Researcher: The target is a Streptomyces anti-sigma factor antagonist: MNPLAARGPHRVTLATRADCTVITLTGDMDLDHVGPLRTALQEACAAPTAPERVVIDLSRLDFCDSAGLNALLHARSLCEQHRRTLTLTDPGPQFYRLLRITGTDALFDLSYPGTPDGSPDAAR

The starting minibinder is: MSEEELREYVKERLIRIVRRIHELLDLFEEGDPEAREELYEVIKEGMELARKNPSPESEPYLKTFKLIREYVKEAENQ

Predicted structure:
Amino acid sequence: MNPLAARGPHRVTLATRADCTVITLTGDMDLDHVGPLRTALQEACAAPTAPERVVIDLSRLDFCDSAGLNALLHARSLCEQHRRTLTLTDPGPQFYRLLRITGTDALFDLSYPGTPDGSPDAAR
Amino acid sequence: MSEEELREYVKERLIRIVRRIHELLDLFEEGDPEAREELYEVIKEGMELARKNPSPESEPYLKTFKLIREYVKEAENQ
């Protein structure tokens, strides 16, 4: 796989900023597509110079299933092992439903950085 | 069929089944009167496939199928 993740409609990108590493998920996160996510998490968590904060941006995630959720649960454990924090930002309704049904919504730090009250309203 | 080929086949079917379930969950939450019965049928199909093909890859799907089934049952009792 070429280094900036797959170039199709399902991709994982990683950007290192001064205070965080941002992993952006686009399209689907299922058993076919979790490999690049796991790779990005190893880079974000394992590099000795990586920032303490890891952010997974879900704003472009269209679909996540059990494999995707399992990868995110593993990411939580991996970040904890490496003394890093994990925040999931802008979860969509399909992803949030999966968290609620599985009872895992309390396990994640969920955030909506584009709006102060967590309400997705681009007209504002 | 090789072990690799079987694993790939099961993976492809699990992914398709889960997508159908979530499409049906959308319809179910919108009040479609037929979605509930089809949800039960598709969930059953997914659980049977995962149970017949146990692996680290299929186990999370089986666990989630059971939880979705309970979610649908609890909404039915409303």
């Amino acid at each position: 796989m070429n280094p900036l993740a797959a170039r199709g409609p399902h991709r994982v990108t990683l950007a290192t900023r001064a205070d965080c590493t941002v992993i952006t998920l686009t399209g689907d996160m299922d058993l076919d597509h979790v490999g690049p996510l796991r790779t990005a998490l190893q880079e974000a968590c394992a590099a000795p110079t990586a920032p303490e904060r890891v952010v997974i941006d879900l704003s472009r995630l269209d679909f996540c299933d059990s494999a995707g959720l399992n990868a995110l649960l593993h990411a939580r454990s991996l970040c904890e092992q490496h003394r890093r924090t994990l925040t999931l930002t802008d979860p969509g309704p399909q992803f949030y439903r999966l968290l609620r049904i599985t009872g895992t919504d309390a396990l994640f730090d969920l955030s909506y950085p584009g709006t102060p009250d967590g309400s997705p309203d681009a007209a504002r | 069929m090789s072990e690799e080929e079987l694993r790939e086949y099961v993976k492809e079917r699990l992914i398709r089944i889960v997508r159908r379930i979530h499409e049906l969950l959308d319809l179910f939450e919108e009040g479609d009167p037929e979605a509930r019965e089809e949800l039960y049928e598709v969930i059953k199909e997914g659980m049977e496939l995962a149970r017949k093909n146990p692996s680290p890859e299929s186990e999370p799907y089986l666990k989630t199928f059971k939880l979705i089934r309970e979610y649908v049952k609890e909404a039915e009792n409303q």

Modeller: All structures and binding effects here are computed predictions, not measurements.

Researcher: Binder E8 sits near the like-charged target D32, while D26 and E29 form salt bridges with target R97. Binder Y61 lies against target L31, D65, S66 and A67, hydrogen-bonding to D65 and the L31 backbone. If we make E8R+D26E+E29A+Y61R, do we lose affinity?

Modeller: Yes, predicted affinity falls sharply, and no reliable binding position emerges. Losing the tyrosine ring and the E29 charge may outweigh any relief of repulsion at position 8. The starting design remains the parent sequence, which changes only when a mutant improves on it.

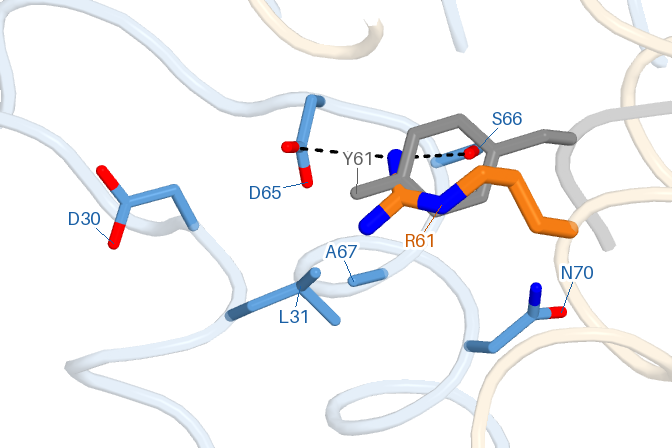
Y61R is shown near target L31, D65, S66 and A67, with the old side chain gray, the new one orange and target residues blue. Dashes in these pictures mark polar contacts in a single prediction; some don't hold up in repeat predictions, and the text doesn't count them.

Researcher: Binder K11 touches target L31 and pairs with D32, E29 pairs with target R97, and T64 hydrogen-bonds to target S66. Does K11R+E29W+T64S bind more tightly than the parent sequence?

Modeller: No; modelled binding is much weaker. R11 and S64 preserve their contacts, but W29 only grazes target R97, and binder H22 loses its hydrogen bonds to that arginine. A loosened hold on R97 is a plausible cause.

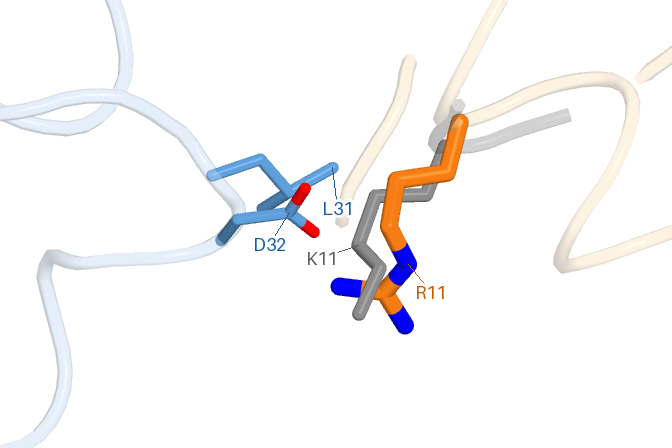
K11R is shown beside target L31 and D32.

Researcher: Binder I15 rests against target D30, L31 and D32, and V18 against target F63 and D65. Binder L25 meets target R97, and P60 meets target S66 and N70. Would I15H+V18K+L25E+P60Y be expected to raise or lower binding?

Modeller: Lower it, most likely by a lot. The binder docks differently, with H15 and K18 at target D121, E25 at target Y96 and R100, and Y60 at target Y112. Replacing nonpolar side chains with polar ones probably spoils the original fit.

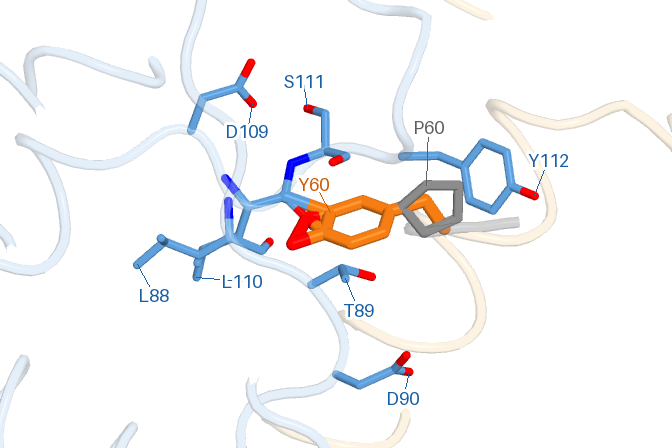
P60Y is shown near target L110, S111 and Y112, with the old binder superimposed on the new pose.

Researcher: Binder L25 and E29 both contact target R97, and L67 leans on target T102. Is L25I+E29N+L67D predicted to be the better binder?

Modeller: No, predicted far worse, with no dependable docking arrangement. Asparagine cannot form the salt bridge to target R97, and aspartate may be costly to desolvate where leucine sits.

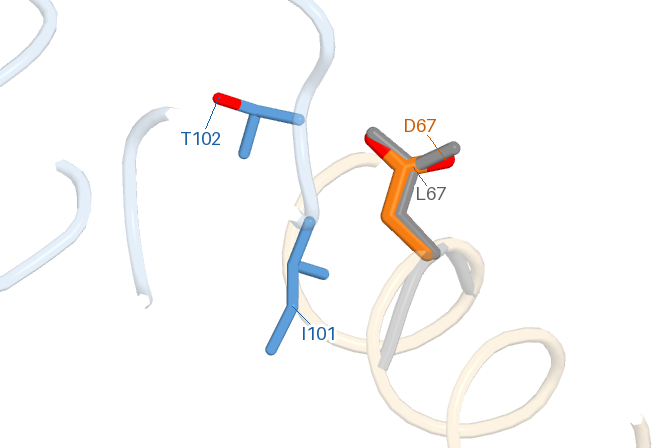
L67D is shown by target I101 and T102, with the mutant overlaid on the parent's pose.

Researcher: Binder I15 covers target D30 to D32, R19 pairs with target D28 and D30 while touching F63, and E57 touches target L31. If we make I15Y+R19M+E57P, do we lose affinity?

Modeller: Yes, computed affinity falls steeply. The binder shifts, putting Y15 against target F63 and M19 against target F63 and Q94. P57 still reaches target L31, but binder K11 no longer does, and H22 loses its hydrogen bond to target Q94. New salt bridges to target D30 and R100 apparently cannot compensate for the added bulk and missing arginine.

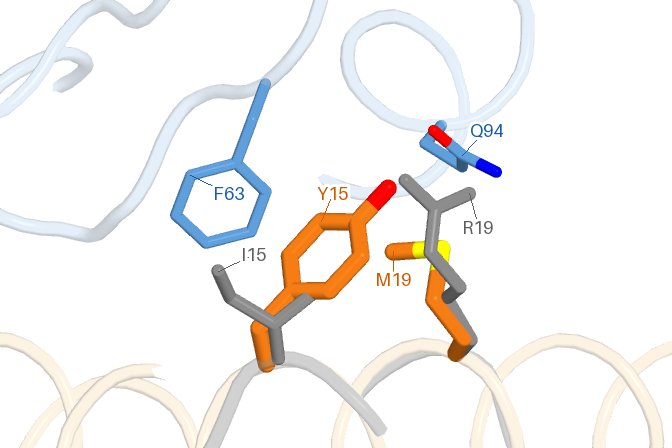
I15Y+R19M is shown near target F63 and Q94, with the old binder superimposed on the new pose.

Researcher: In the binder's third helix, T64 hydrogen-bonds to target S66, while I68 brushes target I101 and Y71 rests against it. Does T64I+I68N+Y71V bind more tightly than the parent sequence?

Modeller: No; predicted binding is far weaker, and the binder's placement is uncertain. Isoleucine lacks threonine's hydroxyl, and the other mutations probably offer target I101 less nonpolar surface.

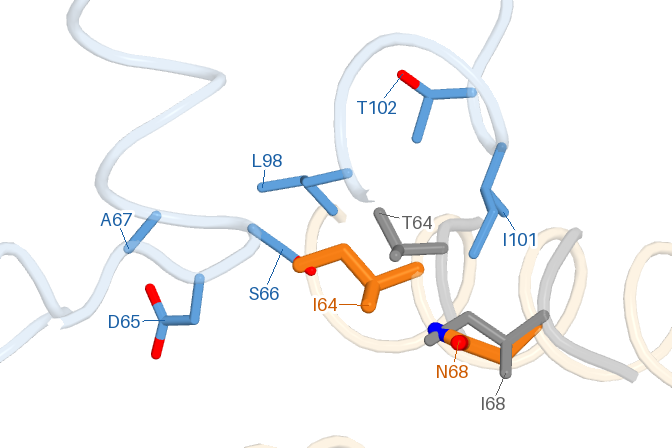
T64I+I68N is shown near target S66, L98 and I101, with the mutant overlaid on the parent's pose.

Researcher: Binder K11 and D26 pair with target D32 and R97, respectively. Binder H22 touches target F63 and hydrogen-bonds to Q94 and R97. Would K11N+H22Q+D26W be expected to raise or lower binding?

Modeller: Lower it greatly, most likely. There is no trustworthy complex to inspect, but removing two charged partners from the first helix could leave it poorly anchored.

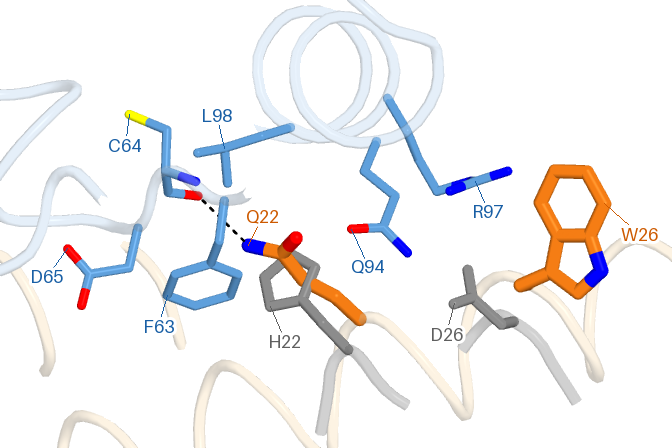
H22Q+D26W is shown with target F63, Q94 and R97.

Researcher: Binder I15 lies against target D30 to D32, P60 touches target S66 and N70, and T64 hydrogen-bonds to that serine. Is I15W+P60Q+T64L predicted to be the better binder?

Modeller: No, predicted much worse. W15 meets target R7, D28, F63 and D65, Q60 makes only glancing contact, and L64 touches target S66 and L98 without the hydrogen bond. Binder Y61 loses target L31, and R19 loses its salt bridge to target D30, suggesting that the larger side chains disturb neighbouring contacts.

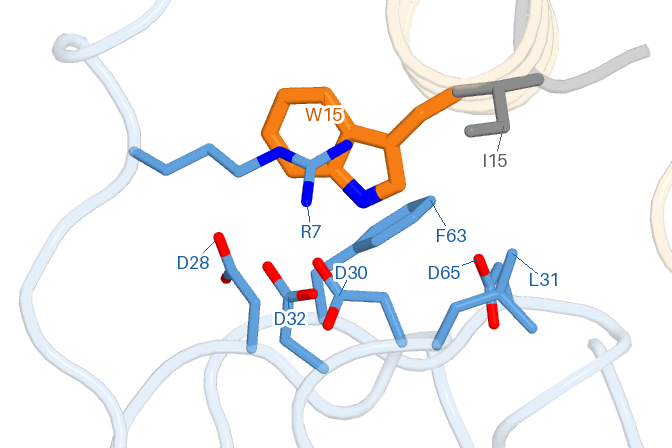
I15W is shown among target R7, D28, L31, F63 and D65.

Researcher: Binder D26 pairs with target R97, Y61 spans target L31 and D65 to A67, and L67 touches target T102. If we make D26E+Y61T+L67R, do we lose affinity?

Modeller: Yes, a large loss is predicted, with no clear binding position. Threonine is probably too short to replace tyrosine's packing and hydrogen bonds, though the other mutations may contribute.

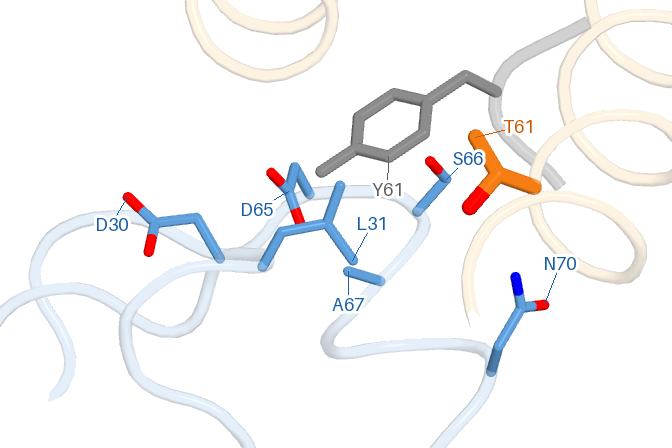
Y61T is shown with target L31, D65, S66 and A67.

Researcher: Binder E8 lies near target D32, K11 pairs with that aspartate, E57 touches target L31, and I68 skims target I101. Does E8D+K11R+E57L+I68R bind more tightly than the parent sequence?

Modeller: No; computed binding is much weaker. The structure is too uncertain for contacts to explain why. A leucine in the loop or a charge near target I101 could be unfavourable.

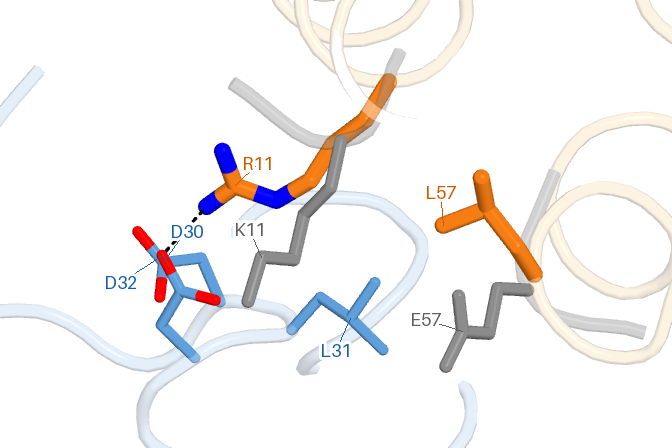
K11R+E57L is shown beside target D30, L31 and D32.

Researcher: Binder K11, I15 and E57 all touch target L31, with K11 also forming a salt bridge to target D32. Would K11R+I15L+E57D be expected to raise or lower binding?

Modeller: Raise it, most likely, so all three mutations enter the parent sequence. Each new residue keeps the same partners, and binder H22 loses a hydrogen bond to target R97, so the contacts do not explain the gain. These conservative changes may refine the fit around target L31.

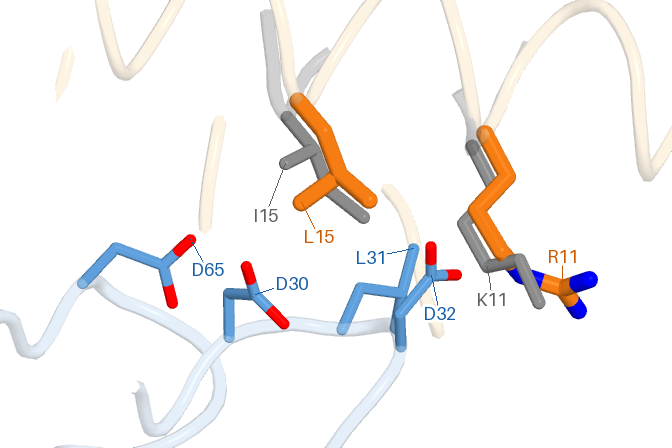
I15L+K11R is shown with target D30, L31, D32 and D65.

Researcher: Binder R11 now pairs with target D32, while D26 pairs with target R97 and T64 hydrogen-bonds to target S66. Is R11F+D26Y+T64W predicted to be the better binder?

Modeller: No, predicted far worse, without a credible docking arrangement. Aromatic rings cannot replace the salt bridges, and tryptophan may crowd target S66.

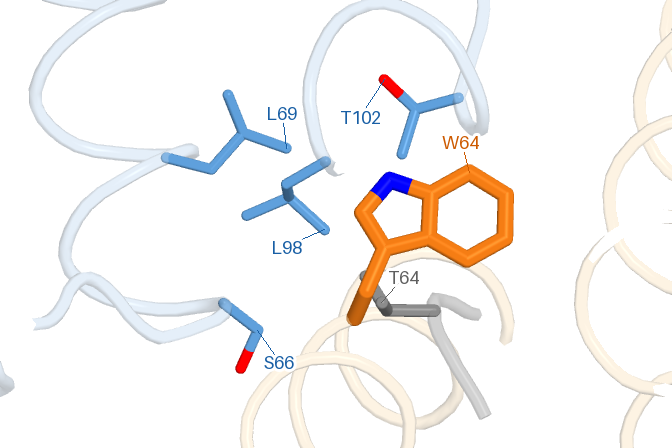
T64W is shown near target S66, L69, L98 and T102.

Researcher: Binder L15 covers target D30 to D32, D57 touches target L31, L67 touches target T102, and A75 has no consistent partner. If we make L15I+D57E+L67A+A75K, do we lose affinity?

Modeller: Yes, predicted affinity falls. I15 and E57 retain those contacts, and K75 finds no steady partner. A67 touches target I101 instead of T102, and binder P60 loses a backbone hydrogen bond to target S66. Shortening L67 may cost packing, but two earlier mutations are also reversed, so the cause is unresolved.

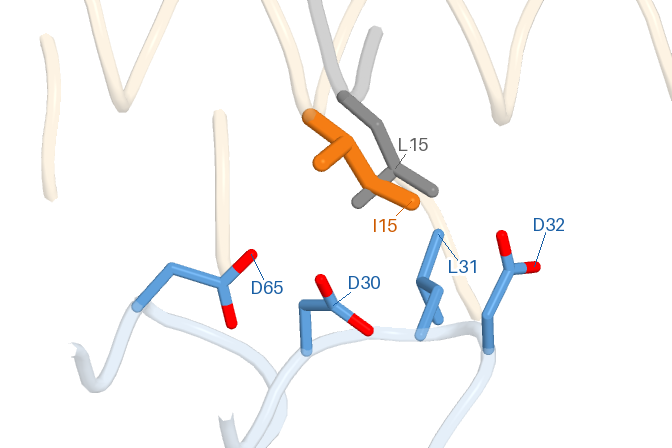
L15I is shown with target D30, L31, D32 and D65.

Researcher: Binder L15 meets target D30 to D32, V18 meets target F63 and D65, and I68 meets target I101. Binder H22 touches target F63, with a hydrogen bond to Q94 and a backbone hydrogen bond to R97. Does L15I+V18S+H22D+I68Y bind more tightly than the parent sequence?

Modeller: Yes, it is predicted to bind more tightly, and it becomes the parent sequence. D22 keeps histidine's partners and adds a salt bridge to target R97, while binder E29 gains one to target R100. I15 and Y68 keep the same partners, and S18 touches only target D65. Better charge matching is a plausible reason, although no mutation is tested alone.

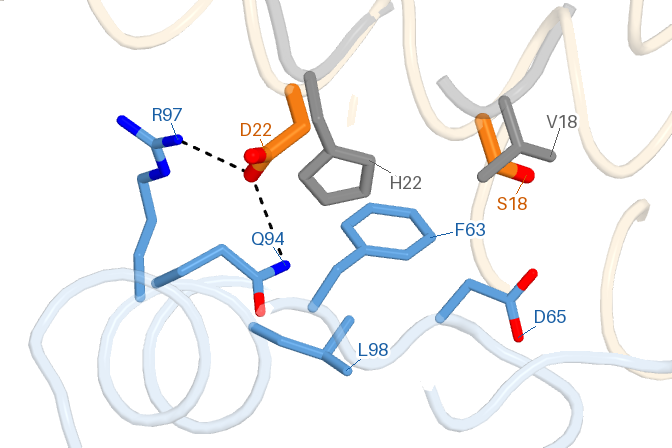
H22D+V18S is shown with target F63, D65, Q94 and R97.

Researcher: Binder S18 touches target D65, R19 engages target D28 and F63, and Y61 hydrogen-bonds to target L31 and D65. Would S18V+R19V+Y61L be expected to raise or lower binding?

Modeller: Lower it substantially, most likely. The binder slides, with V18 at target Q94, L61 at target F63 and D65, and V19 lacking a steady partner. Binder R11 leaves target L31 and D32 for D28 and D30. Since earlier parents accommodate V18, losing R19 and Y61 seems the likelier cause.

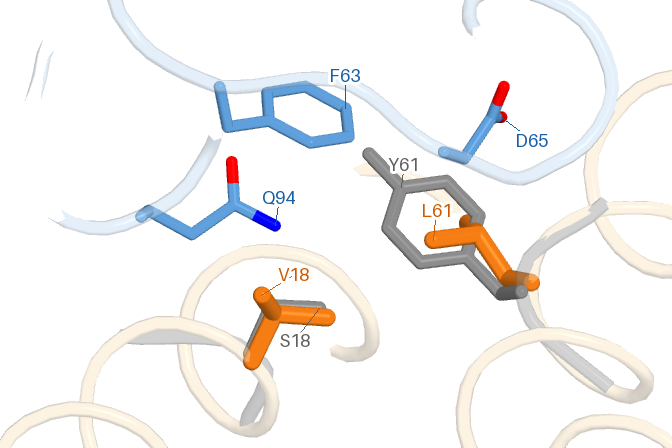
Y61L+S18V is shown near target F63, D65 and Q94, with the old binder superimposed on the new pose.

Researcher: Binder I15 contacts target D30 to D32, S18 contacts target D65, E29 pairs with target R97 and R100, and T64 hydrogen-bonds to target S66. Is I15M+S18R+E29R+T64H predicted to be the better binder?

Modeller: No, predicted much worse, with no reliable placement. R29 probably repels the target's arginines, and the larger residues at 18 and 64 may not fit.

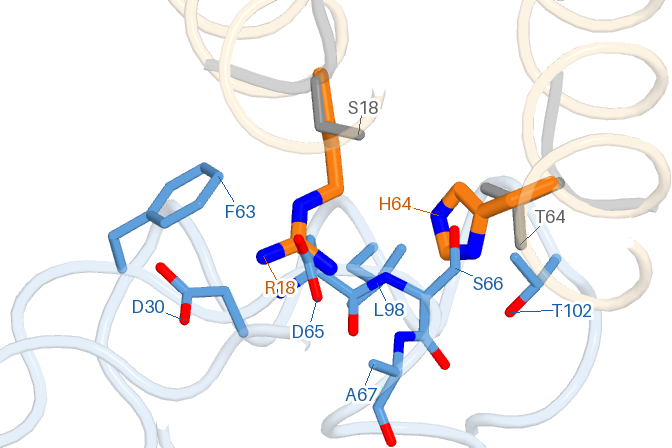
T64H+S18R is shown near target F63, D65 and S66, with the mutant overlaid on the parent's pose.

Researcher: Binder R19 pairs with target D28, and E29 with target R97 and R100. Binder D57 and L67 touch target L31 and T102, respectively. If we make R19I+E29Y+D57L+L67T, do we lose affinity?

Modeller: Yes, expected affinity drops sharply, and the complex is poorly defined. Removing salt bridges to both the acidic and basic patches of the target is a likely contributor.

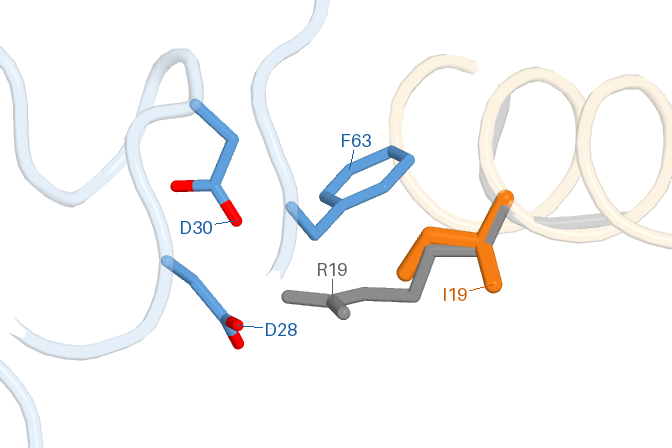
R19I is shown near target D28, D30 and F63, with the mutant overlaid on the parent's pose.

Researcher: Binder R19 engages target D28 and F63, D57 touches target L31, and Y68 rests on target I101. Does R19K+D57E+Y68Q bind more tightly than the parent sequence?

Modeller: No, predicted binding is essentially unchanged, so the parent sequence stays. All three positions keep their partners, with lysine apparently supplying the charge and long chain that arginine offers. Binder P60 regains its backbone hydrogen bond to target S66, while E29 loses its salt bridge to target R100.

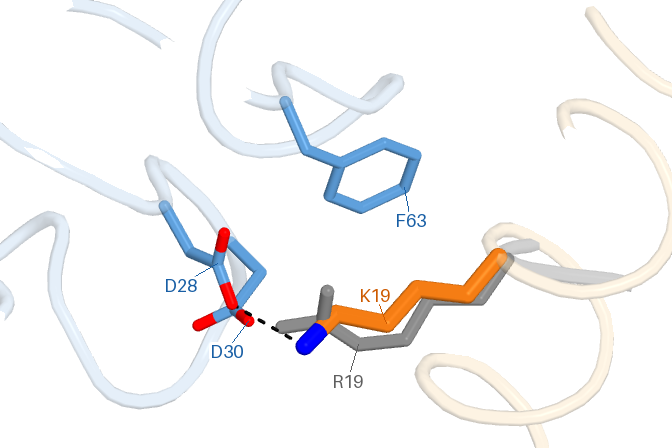
R19K is shown with target D28, D30 and F63.

Researcher: Which design is best overall?

Modeller: The one carrying K11R+V18S+H22D+E57D+I68Y, with position 15 back at isoleucine. It has a confidently modelled interface and is predicted to bind far better than the start: MSEEELREYVRERLIRISRRIDELLDLFEEGDPEAREELYEVIKEGMELARKNPSPDSEPYLKTFKLYREYVKEAENQ

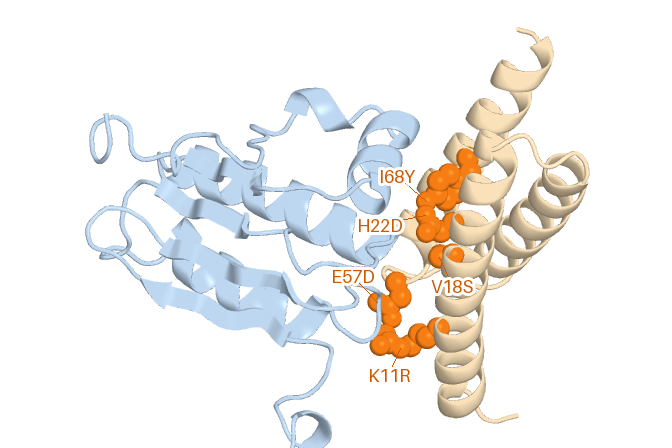
The whole final complex is shown with the target pale blue, the binder pale orange and side chains that differ from the start as orange spheres.

Researcher: What does this target want from a binder?

Modeller: Because the mutations come in groups, individual preferences are inferences. The predictions favor a first helix that matches two oppositely charged target patches. Positive side chains at binder 11 and 19 face target D32 and D28, while acidic ones at 22, 26 and 29 gather around target R97, with E29 also reaching R100. Binder 15 suits isoleucine or leucine, 18 a small residue such as serine or valine, and 25 its leucine.

On the binder's third helix, the predictions favor keeping P60 and T64 against target S66, and Y61 packing and hydrogen-bonding between target L31 and D65. Binder L67 and Y71 cover target T102 and I101. There is more latitude at binder 68, where tyrosine and glutamine appear in comparable designs, and at loop position 57, which accepts either acid.

They disfavor stripping away the paired charges, replacing Y61, putting large rings at 15 or 64, and introducing a charge at 18 or 67.